# Nanobody substitutions against a Lactococcin 972 family bacteriocin

The target is a Lactococcin 972 family bacteriocin from Cellulomonas.

Target sequence: MHSRRTITTLTLSAALALGGLTAATPAQAYDYLHDGVRIRSEPYTYAGVVGAGYPGQGAERLGLRQGSTYSYSNQWGTGTSSLWARNRNLVTGAVGWSGSFLIS

Starting nanobody, numbered sequentially along the chain: QVKLEESGGGLVQAGRSLRLSCAASEHFSRFSHIGWFRQAPGKERESVAVILVDDGETSYADSVKGRFTISRDNAKKTLYLQMNSLKPEDTAVYYCAALTPGIGPKTSWGQGTQVTVSS

Structure prediction before any mutation:
């Protein structure tokens, strides 16, 4: 049930980088499905890049939104989608939007 | 240990239909992705259709769009692939797959079921 995107806006930061702020209640962690998954300021392919995700870093899913059409290609398929996931990179703390098919 | 078991494959004439089933040992809420892959002789395994479990969104390979439909029954822990208007090019071993989320996510595979489409 916790993975059903009932969005609890946890006031989260990279707790270790900020002197001990507790980031998240333990929830299902996700991950980036390929190197250099862009994390954007808005769910659009033209939006500025605020970070990147790499397999092994982990991601917290924070919400879903329809946005611009993006292409994806990974082991689970090649195609297009307009579904974006708001996410937080668990290593870097970057928060933004990535194509939902690019996160586990 | 996640177990996936496919059934429903067989020999079928071009233009006809088959429905594949995949029984899972775990409830689908434990996965982030569930889907069907296929491997034809001499070719690499390719994705056919996938469901993002929490999102409900589906994705299809271009070669099967409009002909194949992925669906699921959560209560029965069963994934389906309805394959209509079958072509000889659809001949392959079809595999059910599920992605367990987490850092370093793990894909579990079924043993596969053969689909052979004759002219």
């Amino acid at each position: 049930m916790h993975s059903r995107r009932t969005i609890t806006t946890l006031t989260l930061s990279a707790a270790l980088a900020l002197g001990g702020l507790t980031a998240a209640t333990p929830a299902q962690a996700y991950d980036y499905l390929h190197d250099g998954v862009r994390i954007r300021s808005e769910p659009y392919t033209y939006a500025g890049v605020v970070g990147a995700g790499y397999p092994g870093q982990g991601a917290e899913r924070l919400g879903l939104r329809q946005g611009s059409t993006y292409s994806y290609s990974n082991q689970w398929g090649t195609g297009t989608s307009s579904l974006w996931a708001r996410n937080r990179n668990l290593v870097t703390g970057a928060v933004g939007w990535s194509g939902s098919f690019l996160i586990s | 240990q996640v177990k996936l078991e496919e059934s429903g494959g067989g020999l079928v004439q071009a233009g006809r239909s088959l429905r594949l089933s995949c029984a899972a040992s775990e409830h689908f809420s434990r996965f982030s992705h569930i889907g069907w892959f296929r491997q034809a002789p001499g070719k690499e395994r390719e994705s056919v259709a996938v469901i993002l479990v929490d999102d409900g969104e589906t994705s299809y390979a271009d070669s099967v769009k409009g002909r194949f439909t992925i669906s699921r029954d959560n209560a029965k822990k069963t994934l389906y692939l309805q394959m209509n208007s079958l072509k000889p090019e659809d001949t392959a071993v079809y595999y059910c797959a599920a992605l367990t989320p987490g850092i370093g996510p793990k894909t579990s595979w079924g043993q596969g079921t053969q689909v052979t489409v004759s002219s």

All structures and binding effects here come from computation, not experiment.

## CDR3 and the target's loops

Binding after T107A is predicted to be better than that of the starting nanobody. In CDR3, T107 only grazes the target's Q75 and W76, and alanine keeps just the light touch on W76. Elsewhere, binder V50 leaves W76, but H33 gains a hydrogen bond to the target backbone at F101, and framework S47 gains one at T78. The benefit may come from this resettling more than from alanine itself. The T107A variant becomes the working design.

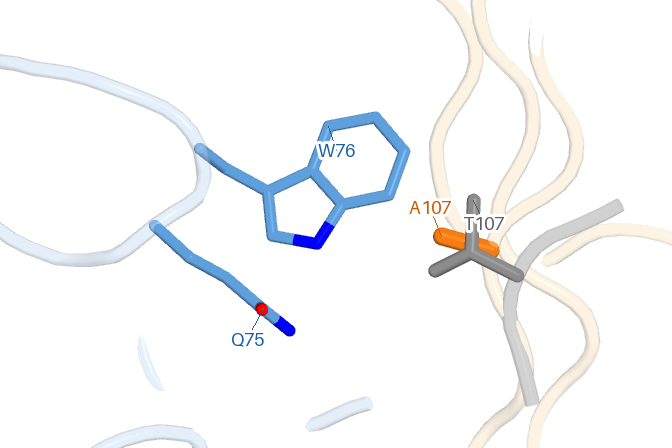
T107A beside target Q75 and W76, with the old side chain gray, the new one orange and target residues blue. The close-ups each come from a single predicted structure, whose polar contacts are dashed; the text goes by what most predictions agree on, which may be fewer bonds.

My guess from the model is that P101G weakens binding sharply. The CDR3 proline rests against target Y30, whereas glycine makes no lasting contact and the binder shifts position. Proline offers both a nonpolar ring and a constrained backbone, so the loop probably loses surface and shape together.

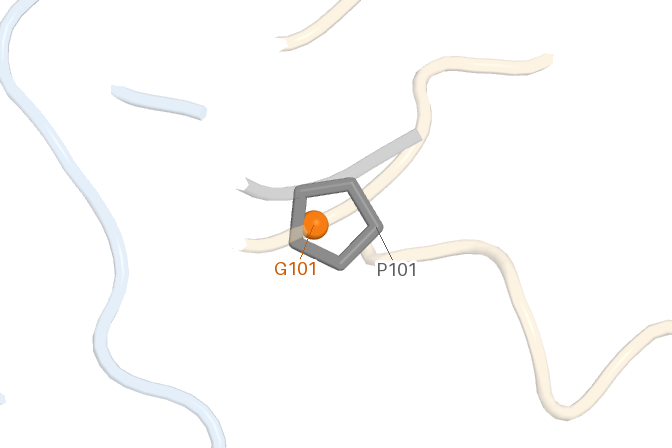
P101G, with the old binder overlaid on the new pose and no target residue near enough to draw.

The I103R variant is expected to associate far less readily than the working design. Binder I103, in CDR3, lies against target A29, G56 and G58. With arginine, no reliable binding arrangement emerges. A long, charged side chain may be a poor match for a patch made largely of backbone.

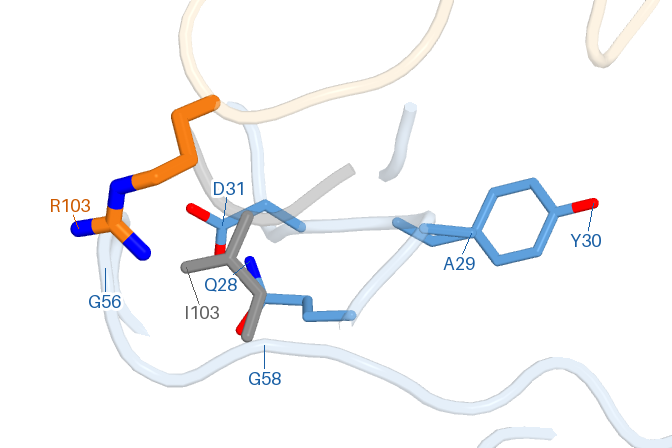
I103R near target A29, Y30, D31, G56 and G58.

Modelled with the target, I103L is seemingly a much weaker binder. Leucine only skims target Y30, D31 and G56 through G58, losing isoleucine's close fit. The two are equally large and similarly hydrophobic, which suggests that isoleucine's branch close to the backbone matters here.

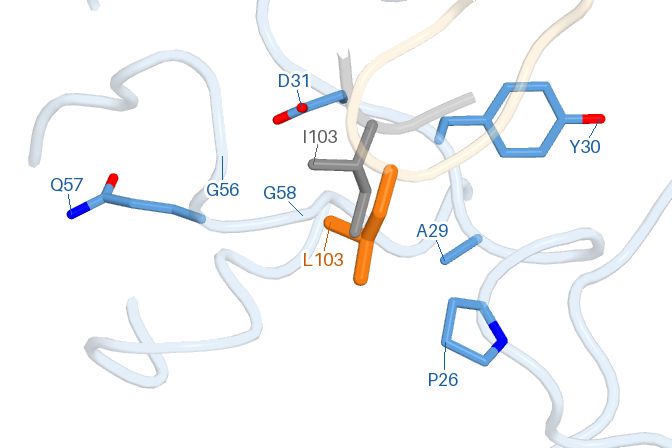
I103L among target A29, Y30, D31, G56, Q57 and G58.

## CDR2, the target's strands and nearby binder positions

With D55E, predicted binding improves on the working design. The CDR2 aspartate touches target L64 and L83. Glutamate keeps those contacts and adds a salt bridge to target R61, presumably because its extra methylene brings the same charge within reach. The working design is now D55E/T107A.

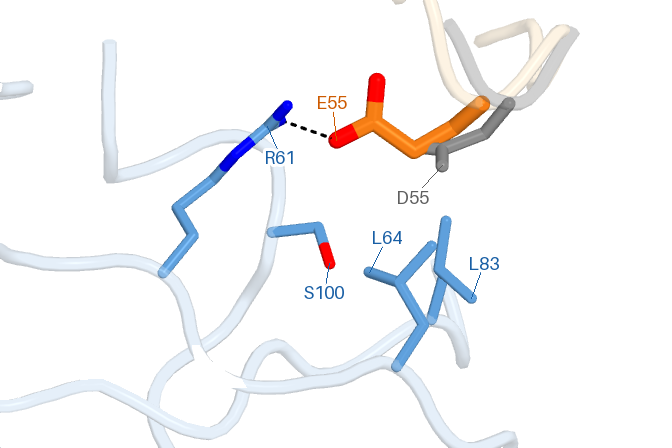
D55E with target R61, L64, L83 and S100.

I expect T58V/L99D/A107T to weaken binding considerably. In CDR2, valine loses T58's faint contact with target F101, while the restored T107 brushes Q75 and W76. In CDR3, L99 sits against target L33, W76 and S104. Aspartate hydrogen-bonds to W76 and S104 but leaves L33. Putting a charge into partly nonpolar surroundings is a plausible cost, though this design cannot separate the three substitutions.

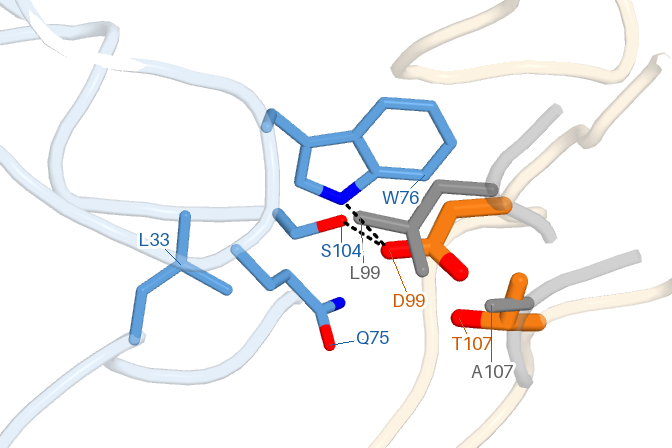
The L99D and A107T substitutions near target L33, Q75, W76 and S104.

The S59D variant is predicted to engage the target much less readily. In CDR2, S59 hydrogen-bonds to target Y72 and the backbone of T80, and touches F101. Aspartate stays beside F101 but trades those bonds for one to S81. A small hydroxyl that can both donate and accept seems to fit this spot better than a carboxylate.

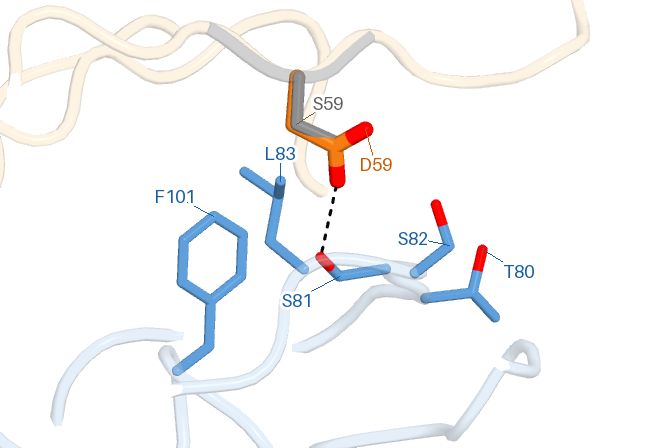
S59D near target T80, S81, L83 and F101, with the old binder overlaid on the new pose.

In the modelled complex, I34L looks like a far weaker binder. Neither residue at this CDR1 position holds a steady contact with the target, so direct contacts do not explain it. The effect may pass through its neighbours, since binder S32 lets go of target S104 and H33 loses its bond to the F101 backbone.

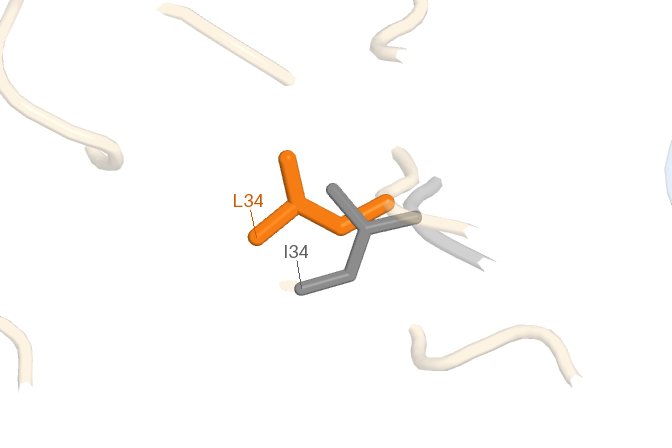
I34L, with no target residue close enough to show.

## CDR3 around target W76 and D31

Predicted binding after A107S is on par with that of the working design. Alanine and serine both lie against target W76, and the added hydroxyl brings no evident benefit or penalty. The working design keeps alanine.

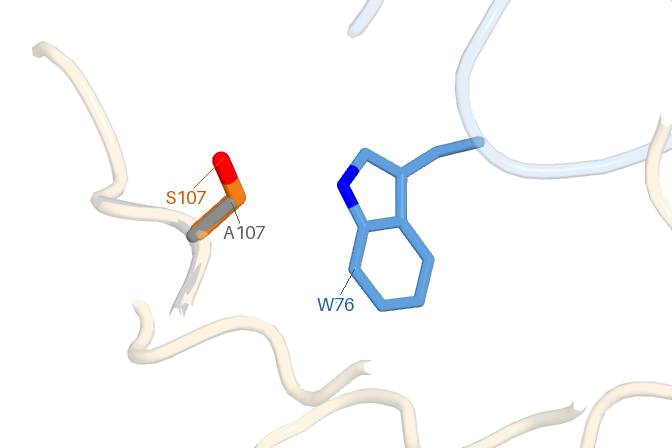
A107S next to target W76.

Going by the prediction, G104R weakens binding severely. The CDR3 glycine hydrogen-bonds through its backbone to target D31. Arginine might look like a natural partner for that aspartate, but it makes no stable contact and the binder moves. The backbone bond probably depends on the close approach or loop conformation that glycine allows.

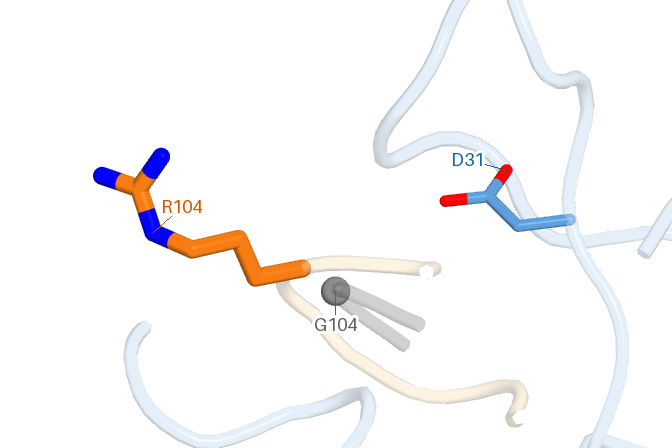
G104R and target D31.

The L99N variant should, by computation, associate far less readily. Asparagine stays against target W76 and hydrogen-bonds to S104, but loses leucine's contact with target L33. Even without a charge, a polar group apparently cannot make up for the missing nonpolar surface.

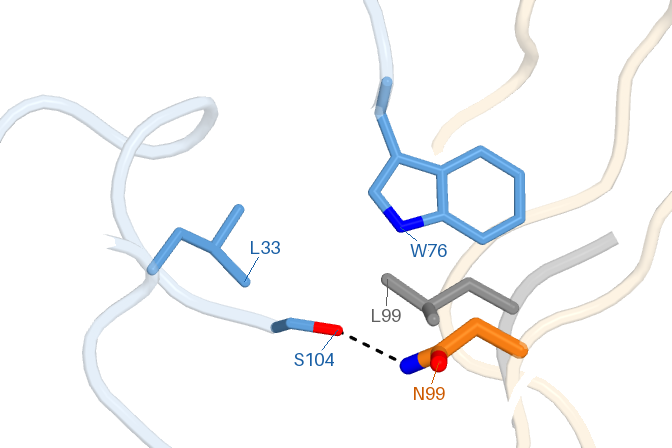
L99N with target L33, W76 and S104.

When modelled, L99T also appears to be a much weaker binder. It yields no dependable complex, so there are no new contacts to compare. Threonine is shorter and more polar than leucine, and may be unable to span the space between target L33, W76 and S104.

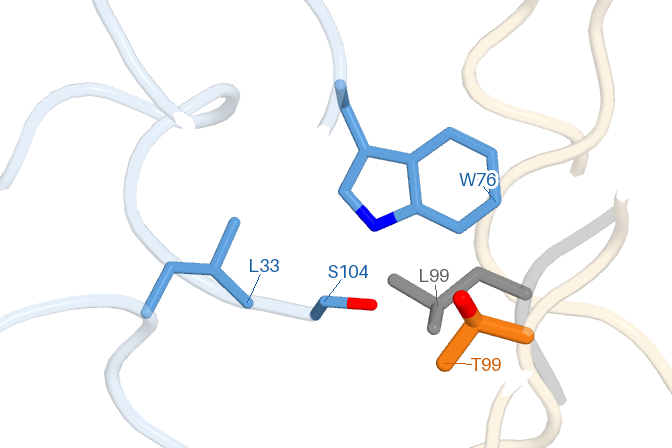
L99T near target L33, W76 and S104.

Binding after S59L/A98R/G104K is predicted to be far worse than that of the working design. The model finds no convincing placement for this binder. Leucine removes the hydroxyl that bonds to target Y72 and T80, arginine adds bulk where CDR3's A98 just reaches W76, and lysine replaces the glycine bonded to D31. Any of these could contribute.

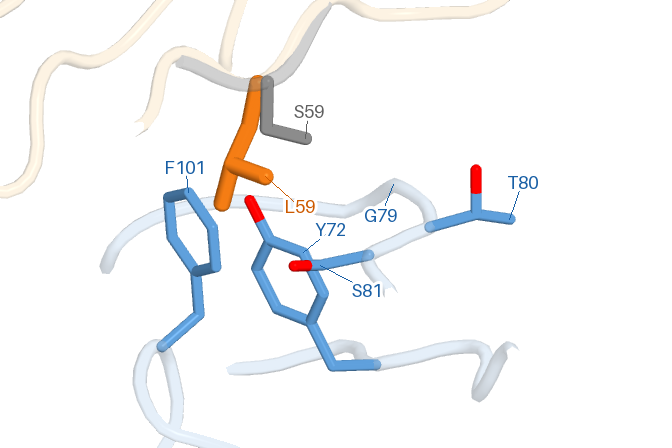
S59L near target Y72, T80, S81 and F101, with the variant overlaid on the earlier design's pose.

## The CDRs around target Y30 and residues 100 to 104

My reading of the model is that L52M weakens binding markedly. In CDR2, L52 meets S100 and F101 on a short target helix, while methionine retains only F101. Binder S32 and H33 also lose contacts near the target's C-terminus. Leucine's compact, branched shape may seat the helix better than a flexible chain does.

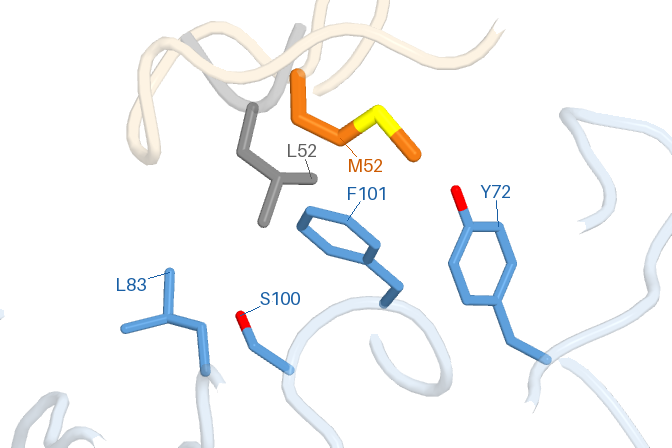
L52M with target Y72, L83, S100 and F101.

The S32Y variant is expected to bind the target far less readily. The CDR1 serine hydrogen-bonds to target S104. Tyrosine reaches target Y30, R61, I103 and S104 and bonds to R61 instead, while binder P101 loses Q28. The ring may disturb the seating of CDR3, but the contacts alone do not account for so large a drop.

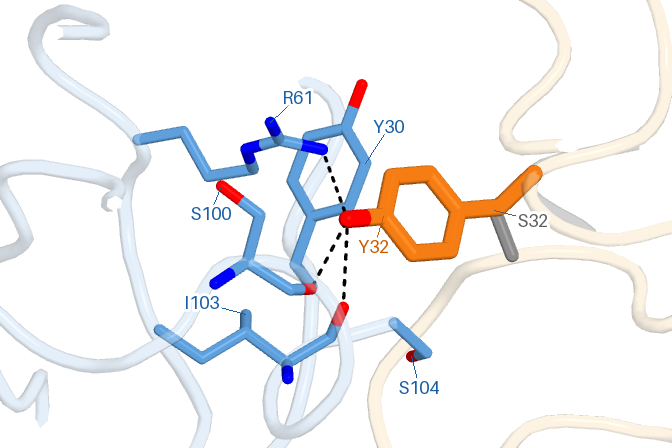
S32Y among target Y30, R61, S100, I103 and S104.

Modelled in complex, T58L/P101W/G102N is seemingly a much poorer binder. No trustworthy arrangement is found. T58 has little contact to lose, but P101 lies against target Q28 and Y30, and G102 makes a backbone-to-backbone hydrogen bond with A29. Replacing both proline and glycine could reshape CDR3, although no substitution here is tested alone.

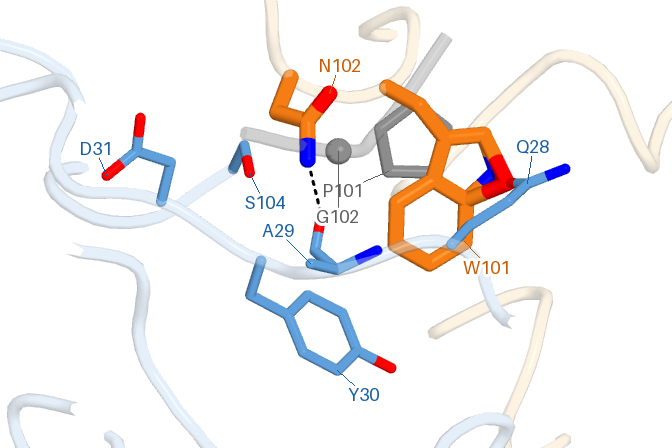
The P101W and G102N substitutions near target Q28, A29, Y30, D31 and S104.

With H33K/I34L/A107T, binding is predicted to be better than that of the working design. Binder H33 touches target L33, W76 and S104 and bonds to the F101 backbone. Lysine keeps W76 and S104 and bonds to the backbone of target I103 instead. L34 now brushes W76, T107 hydrogen-bonds to it, and binder V50 returns to it, although S32 releases S104 and L52 leaves S100.

A closer fit around the tryptophan may explain the gain, but no single substitution can take the credit. I34L alone is strongly unfavorable in the model, and A107T undoes an earlier improvement, so context evidently matters. All three are carried forward.

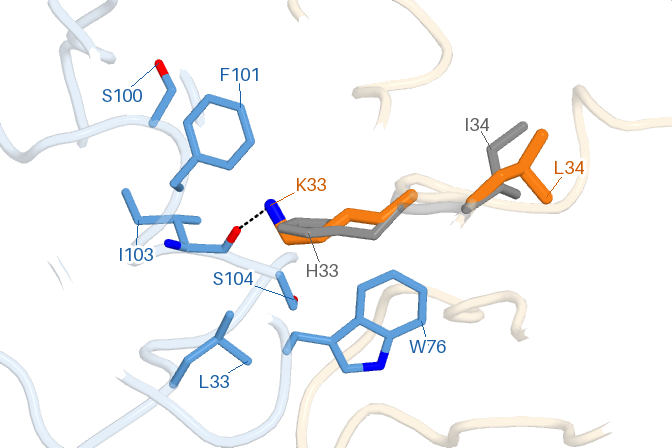
The H33K and I34L substitutions with target L33, W76, F101, I103 and S104.

My expectation is that I103N weakens binding greatly. Asparagine touches target G56 and hydrogen-bonds to its backbone, but gives up A29 and G58. Binder D54 gains a salt bridge to target R61, while S47 loses its bond to T78. Together with the arginine and leucine results, this suggests that the patch needs isoleucine's particular nonpolar shape.

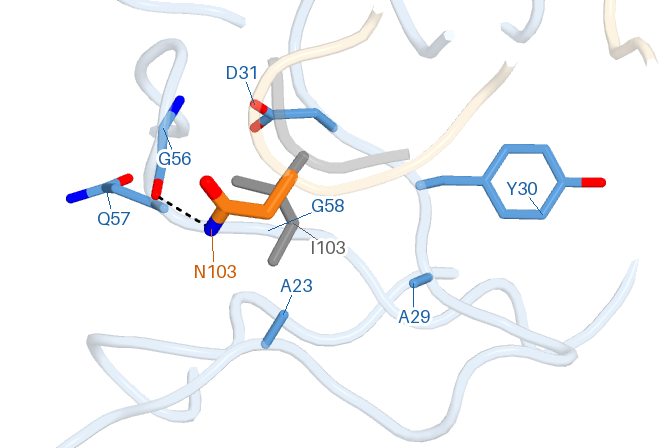
I103N near target A29, Y30, D31, G56, Q57 and G58.

## What the target wants from a binder

The best design overall is H33K/I34L/D55E, with position 107 back at its original threonine. It is predicted to bind far better than the starting nanobody, and its modelled interface is confident.

Final sequence: QVKLEESGGGLVQAGRSLRLSCAASEHFSRFSKLGWFRQAPGKERESVAVILVDEGETSYADSVKGRFTISRDNAKKTLYLQMNSLKPEDTAVYYCAALTPGIGPKTSWGQGTQVTVSS

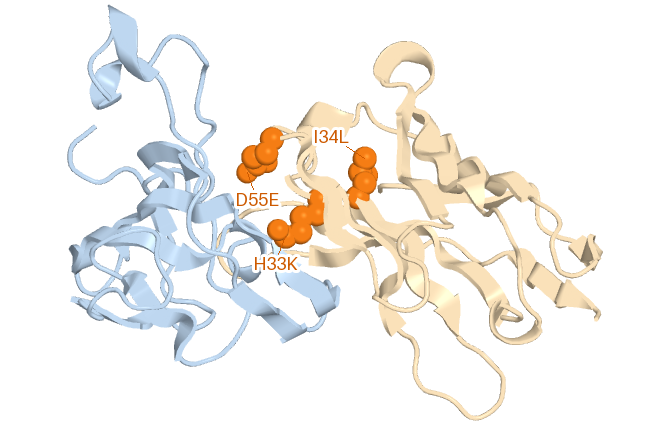
The whole final complex, with the target pale blue, the binder pale orange and side chains that differ from the start as orange spheres.

The predictions favor a close, largely nonpolar enclosure of target W76, supplied by binder K33, F37, V50, A97, L99 and T107. Leucine is preferred at 99 over the polar residues tried. Position 107 is more tolerant, taking alanine, serine or threonine depending on its surroundings. K33 and L34 are supported only as a set with T107.

In CDR2, they favor leucine at 52 against target F101, a small hydroxyl at 59 for Y72, and glutamate at 55, long enough to pair with R61. Along the target's Q28 to D31 loop, they favor keeping CDR3's proline at 101, glycines at 102 and 104 for backbone hydrogen bonds, and isoleucine at 103, which also reaches target G56 and G58.

The predictions argue against bulky residues at binder positions 32 and 104, against trading the nonpolar fit at 99 or 103 for hydrogen bonds, and against assuming that a conservative swap such as I103L or L52M is harmless.